Sequence edits to a nanobody against an HTH cro/C1-type domain-containing protein

The target is an HTH cro/C1-type domain-containing protein from Lactobacillus, possibly a single domain of it, and the binder is a nanobody. Residues are numbered sequentially along each chain as shown.

Target sequence: MEINPYNEIKAWMVLNNVKQKDFAKSLGISTNFLNRKLNRRNTDFTLSEARKLTQDYGFPMRYFFENKVPLKERKEKA
Starting nanobody: QVQLQESGGGLVQPGGSLTLSCAASGYISSNNVIGWFRQAPGKENEGVAAILLGSGVTTYADSVKGRFTISRDNAKDTVYLRMNSLKPEDTAIYYCASQLFDDDNPTDEIYWGQGTQVTVSS

Structure prediction before any mutation:
């Protein structure tokens, strides 16, 4: 199963000048653990964590559920 | 770790176009997000656009959607901001900045370029 990182959240954080330490502090975790969750490397956000971040920062909850990686776009036009 | 250098600023008439470049050197990976920011005199710094180098995922401020396009050339480690339909209110110093989302070497550092002036005036 392919697991897509939360790339929209990463881009949103930079656009809005939000530091990784601020997200980590909101969840009570280390910046390392936050990055594992953002990259979905053997862990993920709980639903409570997703709700807290969207409440604290105001980005759409859909960023936790939308997949921005398009289906096989390189070969669909051939 | 990463160093950023903007270029491409200048004077342009309203309705005109301009493309900014942000050349990155040093440590660069697919987990870098590079963003463009701008600051007009007397105003706060605002994000304009950002791109994740690995996936190409982009995001834009509402004020520039449809007029500005951020893109990347990973072979050159360069990010571009193509600005079309420029307005006087786009006048600002434009900065690029980078943040790395690496779970092996986490850092909270944001690396800023030195800025390039864009002036939209008759």
């Amino acid at each position: 199963m392919e697991i897509n990182p939360y790339n929209e959240i990463k881009a949103w954080m930079v656009l809005n000048n939000v530091k990784q330490k601020d997200f980590a502090k909101s969840l009570g975790i280390s910046t390392n653990f936050l990055n594992r969750k953002l990259n979905r490397r053997n862990t993920d956000f709980t639903l409570s964590e997703a709700r807290k971040l969207t409440q604290d920062y105001g980005f759409p909850m859909r960023y936790f559920f939308e997949n921005k990686v398009p289906l096989k776009e390189r070969k669909e036009k051939a | 770790q990463v160093q950023l250098q903007e270029s491409g600023g200048g004077l342009v008439q309203p309705g005109g176009s301009l493309t900014l470049s942000c050349a990155a050197s040093g440590y660069i990976s697919s987990n870098n997000v590079i963003g463009w920011f701008r600051q007009a005199p007397g105003k706060e710094n605002e994000g304009v656009a950002a791109i994740l180098l690995g996936s190409g995922v982009t995001t834009y401020a509402d004020s520039v959607k449809g007029r500005f396009t951020i893109s990347r050339d990973n072979a050159k480690d360069t990010v571009y901001l193509r600005m079309n339909s420029l307005k006087p209110e786009d006048t600002a110093i434009y900065y690029c900045a980078s943040q790395l989302f690496d779970d092996d070497n986490p850092t909270d550092e944001i690396y800023w370029g030195q800025g390039t002036q864009v002036t939209v005036s008759s």

Structures and outcomes alike are computed: each verdict reflects how good the interface is predicted to be, and no experiment stands behind it.

Step 1. The Ile110→Phe swap, in CDR3, may render the binder more potent than the baseline, here the starting design, by prediction. Ile110 had touched only the target's Lys19. Phe110 kept that contact and added Val14, Asn17 and Val18, while the binder's Asp108 let go of Lys19 and Gln20. The larger aromatic ring probably covers more of this partly hydrophobic patch. Phe110 joined the baseline.

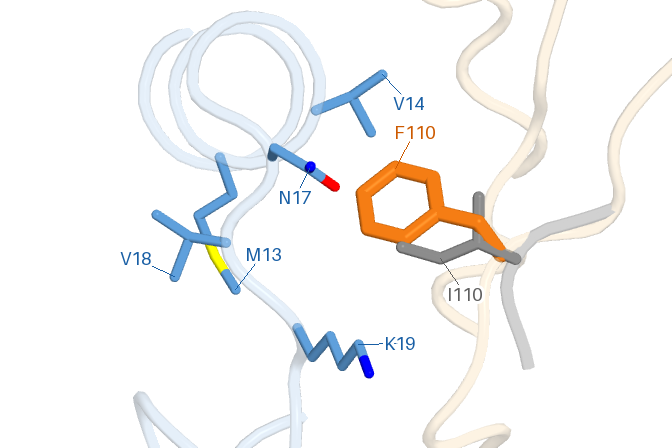
Close-up of Ile110→Phe, with the old side chain gray, the new one orange and target residues Met13, Val14, Asn17, Val18 and Lys19 blue. Here and below, any dashes link polar atoms that lie close in one sampled model; the text counts only contacts that most of the models share.

Step 2. Against the target, the Gly35→Lys variant was predicted to perform worse than the baseline, which stayed as it was. Gly35, in CDR1, lay near the target's Val14 with little real contact. Lys35 packed against Val14 and its side chain hydrogen-bonded to that residue's backbone, but the binder's Phe37 lost Val14 and Asn17, and Ala50 lost Val14. A long, charged side chain probably crowds these hydrophobic neighbors.

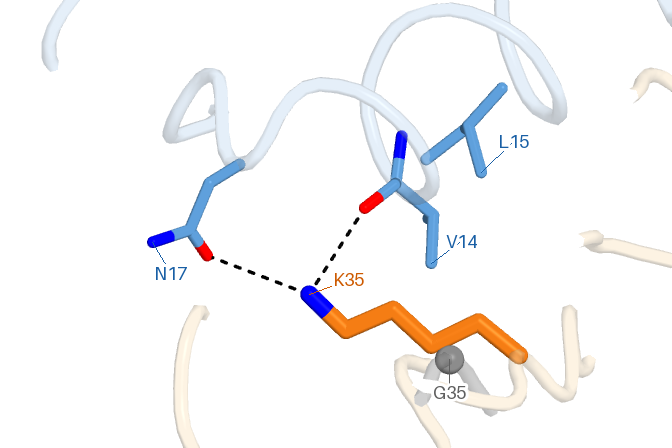
Close-up of Gly35→Lys with target residues Val14, Leu15 and Asn17.

Step 3. The Asn31→Gln variant's predicted affinity probably stays level with the baseline's, and the swap was not carried forward. Asn31, in CDR1, had hydrogen-bonded to the target's Lys10; Gln31 held no lasting contact with the target. The lost bond was probably worth little to the predicted interface.

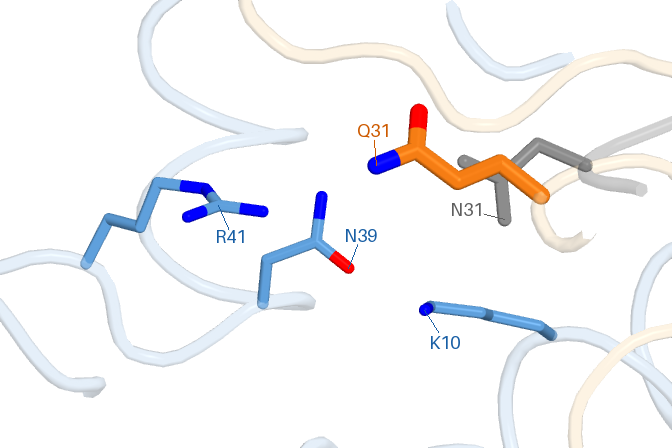
Close-up of Asn31→Gln with target residues Lys10, Asn39 and Arg41.

Step 4. The Thr107→Glu swap, in CDR3, may render the binder about as potent as the baseline, by prediction, and the baseline was kept. Thr107 had only grazed the target's Gln20 and Thr31, and Glu107 made no stable contact. Nearby, Pro106 lost Thr31 and Asn32, while Asp108 regained Lys19 and a side-chain hydrogen bond to the backbone of Gln20. These shifts may roughly cancel.

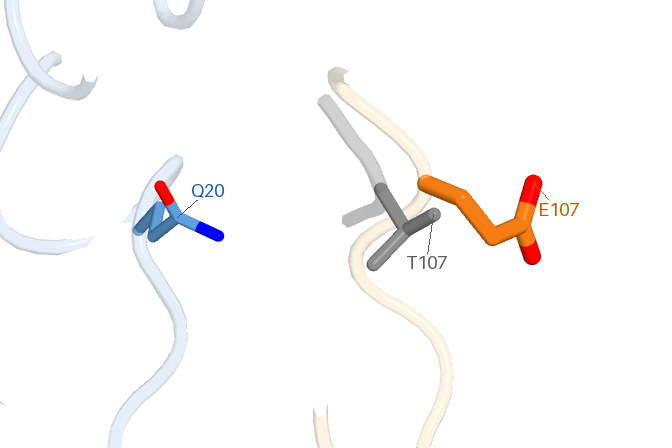
Close-up of Thr107→Glu with target residue Gln20.

Step 5. Against the target, the Phe101→Ile variant was predicted to perform far worse than the baseline, which stood. Phe101, in CDR3, had packed against the target's Lys10, Met13, Val14, Gln20 and Leu38, and its backbone had hydrogen-bonded to Asn39. Ile101 kept only Lys10 and Gln20, with its backbone bonding to Asn35 instead. The smaller aliphatic side chain probably fills the hydrophobic part of the site poorly.

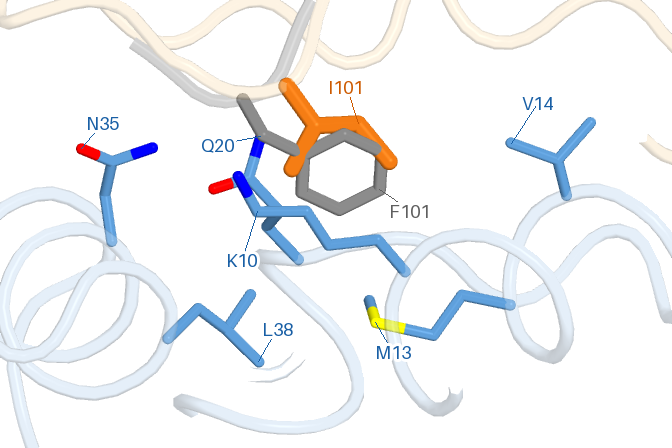
Close-up of Phe101→Ile with target residues Lys10, Met13, Val14, Gln20, Asn35 and Leu38.

Step 6. The Asp102→Ser variant's predicted affinity probably stays level with the baseline's, so the baseline did not change. Asp102, in CDR3, had skirted the target's Asn35 without settling on it. With Ser102, the residue's backbone hydrogen-bonded to Asn35. A small polar side chain probably sits comfortably in these polar surroundings, and the acid's charge seems dispensable.

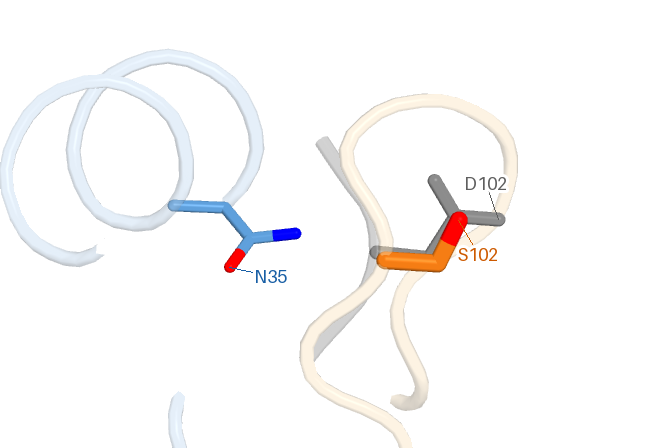
Close-up of Asp102→Ser with target residue Asn35.

Step 7. The Phe101→Leu swap may render the binder much less potent than the baseline, by prediction, and it was dropped. Leu101 packed against the target's Lys10 and Gln20 but lost Met13, Val14 and Leu38, just as Ile101 had. Its backbone still bonded to Asn39, and to Asn35 as well, so backbone bonding alone probably cannot replace the ring's hydrophobic contacts.

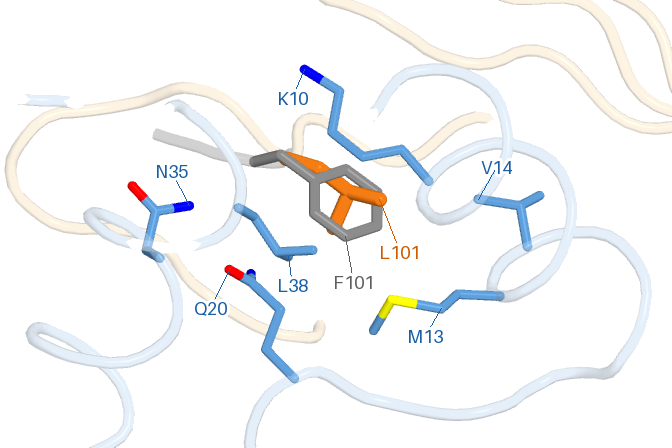
Close-up of Phe101→Leu with target residues Lys10, Met13, Val14, Gln20, Asn35 and Leu38.

Step 8. Against the target, the Val57→Leu variant, changed in CDR2, was predicted to perform better than the baseline. Leu57 packed against the same two target residues as Val57, Asn7 and Glu8. Elsewhere, the Asp104 backbone bonded to Asn32, Thr107 bonded to Gln20, and Glu109 packed against Lys21. The contacts at position 57 do not explain the gain, though the longer side chain may cover slightly more surface. Leu57 joined Phe110 in the baseline.

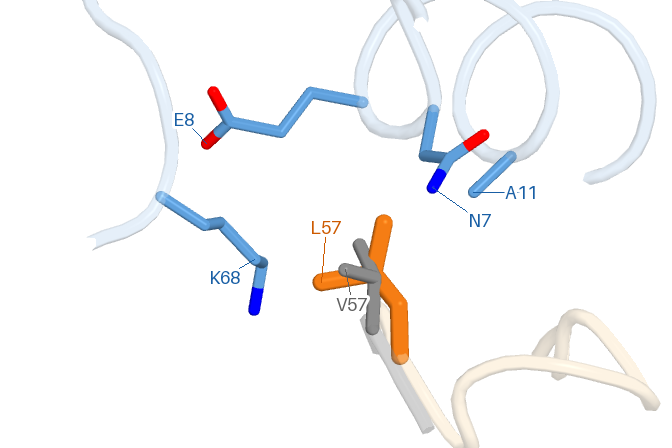
Close-up of Val57→Leu with target residues Asn7, Glu8, Ala11 and Lys68.

Step 9. The Asp102→Leu variant's predicted affinity probably sinks far below the baseline's, and the swap was discarded. The backbone of Leu102 hydrogen-bonded to the target's Asn35, as that of Ser102 had, but the Leu side chain found no partner. Ala50 lost Val14, Gln99 lost Lys19, and the Asp103 backbone lost Asn32. A greasy side chain is probably out of place in this polar spot.

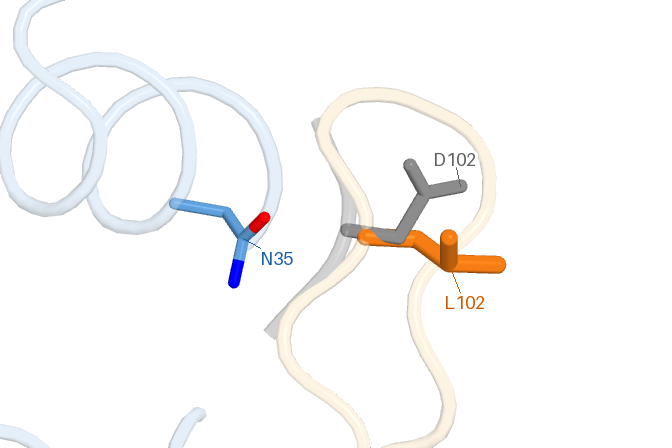
Close-up of Asp102→Leu with target residue Asn35.

Step 10. The Gly35→Leu swap may render the binder much less potent than the baseline, by prediction, and the baseline stayed put. Leu35 packed against the target's Val14 and Leu15, yet Phe37 lost Val14 and Asn17, and Ala50 lost Val14, the same losses seen with Lys35. Bulk at this position, charged or not, probably pushes useful neighbors aside.

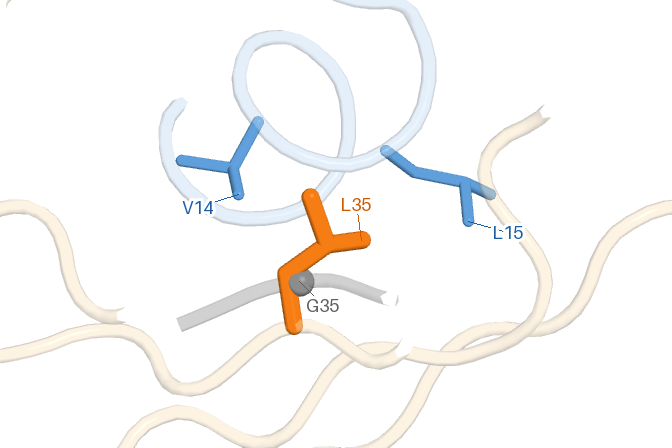
Close-up of Gly35→Leu with target residues Val14 and Leu15.

Step 11. Against the target, the Gln99→Arg variant was predicted to perform far worse than the baseline, which was retained. The side chain of Gln99, in CDR3, had hydrogen-bonded to the backbones of the target's Val18 and Gln20 while packing against Lys19. Arg99 kept Val18 and Lys19 and added Val14, but lost the Gln20 bond, and Ala50 lost Val14 and Leu15. A positive charge beside Lys19 is probably unwelcome.

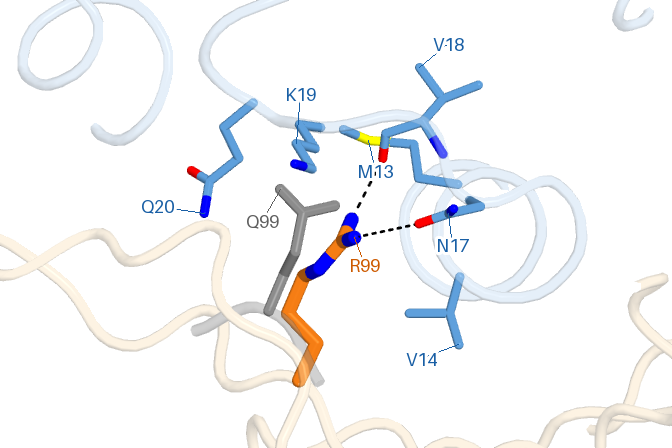
Close-up of Gln99→Arg with target residues Met13, Val14, Asn17, Val18, Lys19 and Gln20.

Step 12. The Leu100→Ile variant's predicted affinity probably stays level with the baseline's, and the swap was not adopted. In CDR3, the backbone of residue 100 hydrogen-bonded to the target's Gln20 before and after. Some neighboring contacts came and others went. Leu and Ile are alike in size and polarity, which probably explains the small effect.

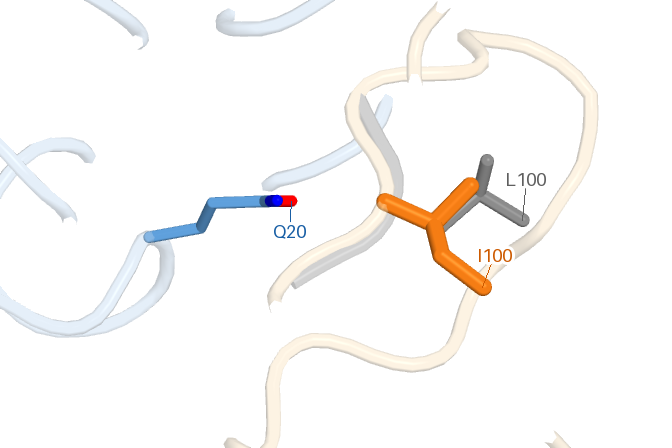
Close-up of Leu100→Ile with target residue Gln20.

Step 13. The Gln99→Glu swap may render the binder less potent than the baseline, by prediction, so the baseline held. Glu99 packed against the target's Val14, Lys19 and Gln20 and kept its side-chain bond to the Gln20 backbone, but lost the one to Val18. The backbones of Asp104, Thr107 and Asp108 also lost bonds to Asn32, Gln20 and Lys21. Opposite charge near Lys19 did not rescue the variant; a charge of either sign may suit this position poorly.

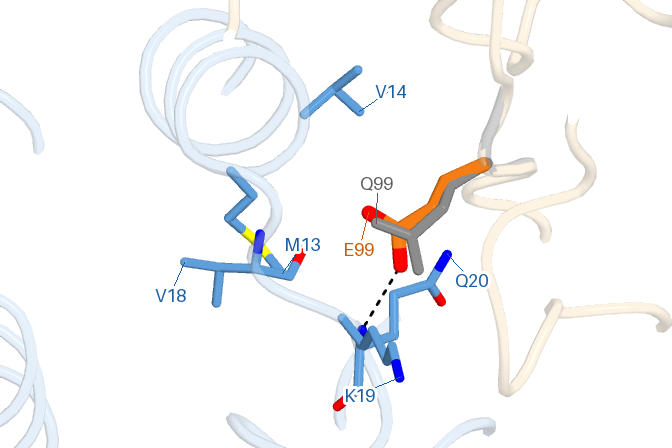
Close-up of Gln99→Glu with target residues Met13, Val14, Val18, Lys19 and Gln20.

Step 14. Against the target, the Gln99→Tyr variant was predicted to perform on par with the baseline, which remained in place. Tyr99 packed against the target's Val14, Lys19 and Gln20 and bonded to both the backbone and side chain of Gln20, though it lost Val18. Tyr is uncharged and can still hydrogen-bond, which probably makes it an acceptable stand-in for Gln.

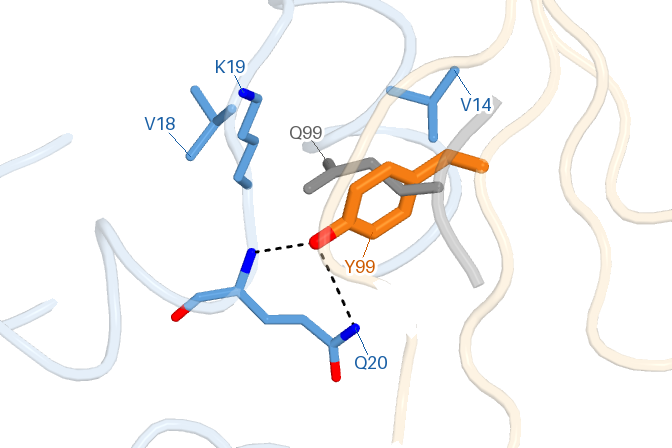
Close-up of Gln99→Tyr with target residues Val14, Val18, Lys19 and Gln20.

Step 15. The Ser55→Asp variant's predicted affinity probably stays level with the baseline's, and Ser55 was kept. This CDR2 residue had hovered near the target's Asn7; Asp55 hydrogen-bonded to it. Meanwhile the binder's Asp103 lost its packing against Arg41, which may offset the new bond.

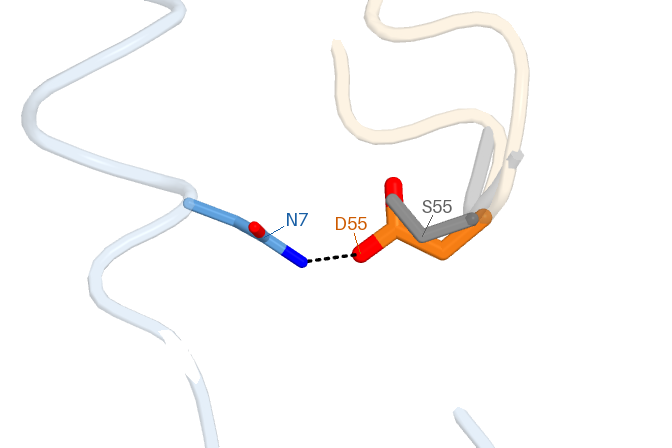
Close-up of Ser55→Asp with target residue Asn7.

Step 16. The Phe101→Asn swap may render the binder much less potent than the baseline, by prediction, and Phe101 was retained. Asn101 made no stable contact with the target, giving up all of Phe101's packing and its backbone bond to Asn39. A small polar side chain probably cannot replace an aromatic ring against Met13, Val14 and Leu38.

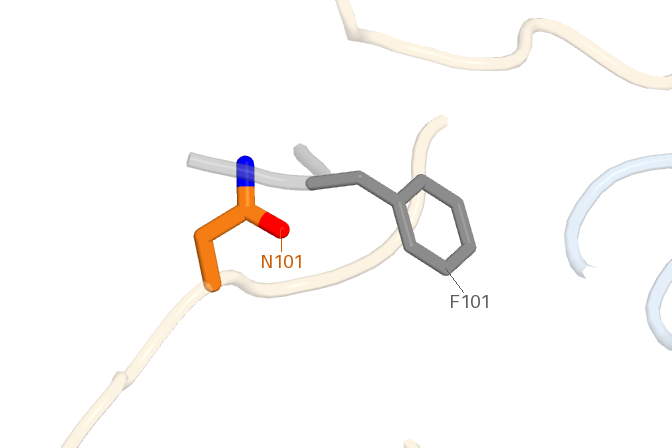
Close-up of Phe101→Asn, with the old binder laid onto the new pose and no target residue close enough to be drawn.

Step 17. Against the target, the Phe101→Leu variant, now tried alongside Leu57, was predicted to perform far worse than the baseline, which was unchanged. Leu101 again packed against only Lys10 and Gln20, while its backbone bonded to Lys10 and Asn39. Asp102 gained a salt bridge with the target's Arg41, but that evidently did not compensate. The missing hydrophobic contacts are again the likely reason.

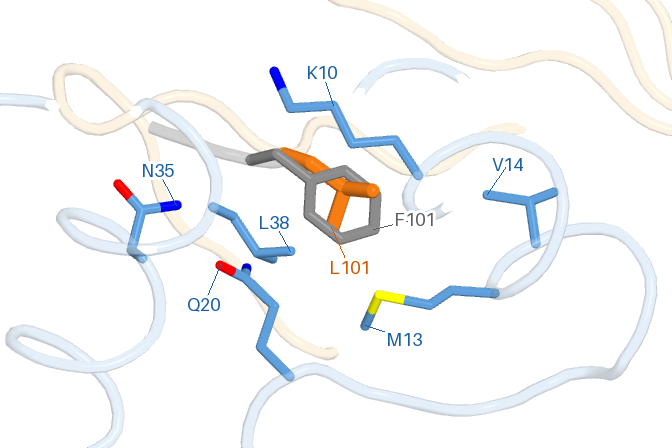
Close-up of Phe101→Leu with target residues Lys10, Met13, Val14, Gln20, Asn35 and Leu38.

Step 18. The Leu57→Ala variant's predicted affinity probably sinks far below the baseline's, and Leu57 stayed. Ala57 still packed against the target's Asn7 but lost Glu8. Farther off, Gln99 lost Lys19 and Thr107 lost its side-chain bond to Gln20. The short side chain probably leaves too much of this edge uncovered.

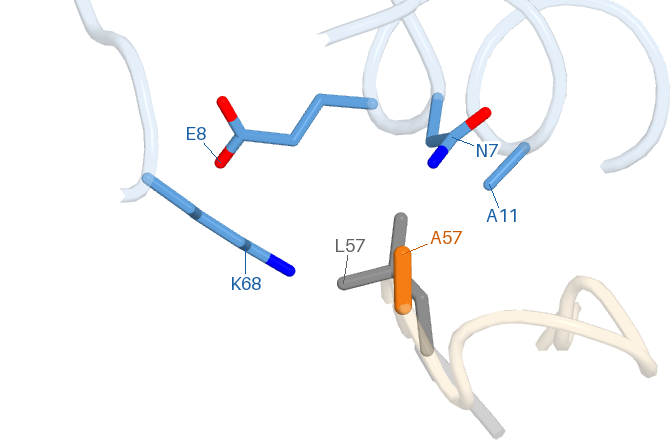
Close-up of Leu57→Ala with target residues Asn7, Glu8, Ala11 and Lys68.

The best design overall was therefore the baseline carrying Ile110→Phe and Val57→Leu, predicted to be a large improvement on the starting nanobody.

Final nanobody: QVQLQESGGGLVQPGGSLTLSCAASGYISSNNVIGWFRQAPGKENEGVAAILLGSGLTTYADSVKGRFTISRDNAKDTVYLRMNSLKPEDTAIYYCASQLFDDDNPTDEFYWGQGTQVTVSS

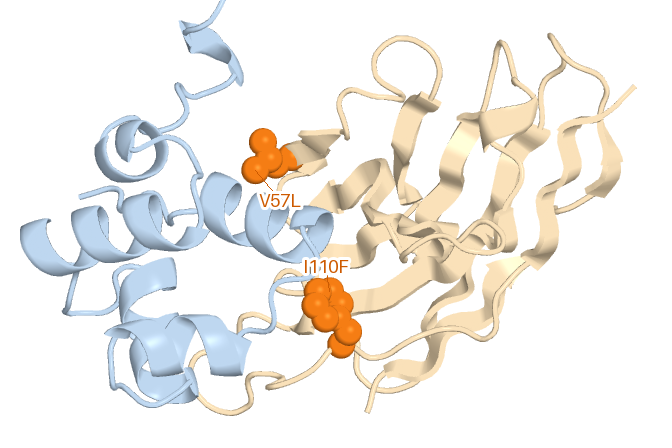
The whole final complex, with the target pale blue, the binder pale orange and the side chains that differ from the start as orange spheres.

What this target wants from a binder

The predictions favor an aromatic anchor in CDR3. Phe101 reaches the target's Met13, Val14 and Leu38, and Ile, Leu and Asn there were all predicted to be far worse. A second ring at position 110, over Val14, Asn17, Val18 and Lys19, was favored over Ile. In CDR2, position 57 seems to want a sizable aliphatic side chain beside Asn7 and Glu8: Leu was favored over Val and strongly over Ala.

Position 99 appears to want an uncharged side chain that can hydrogen-bond, since Gln and Tyr came out level while Glu and especially Arg fell behind. Position 35 is best left as Gly, because both larger side chains cost neighboring contacts. Position 102 accepted Asp or Ser but not Leu. Single swaps at 31, 55, 100 and 107 changed little, so those positions look tolerant, at least of the replacements tried.

The binder's acids also face a basic stretch of the target: in the final model Asp103 pairs with Arg41, and Glu109 with Lys19 and Lys21. Keeping them is sensible on charge grounds, though neither was tested by a swap. In short, the predictions favor filling the hydrophobic patch with rings and avoiding bulk at 35, charge at 99 and a greasy side chain at 102.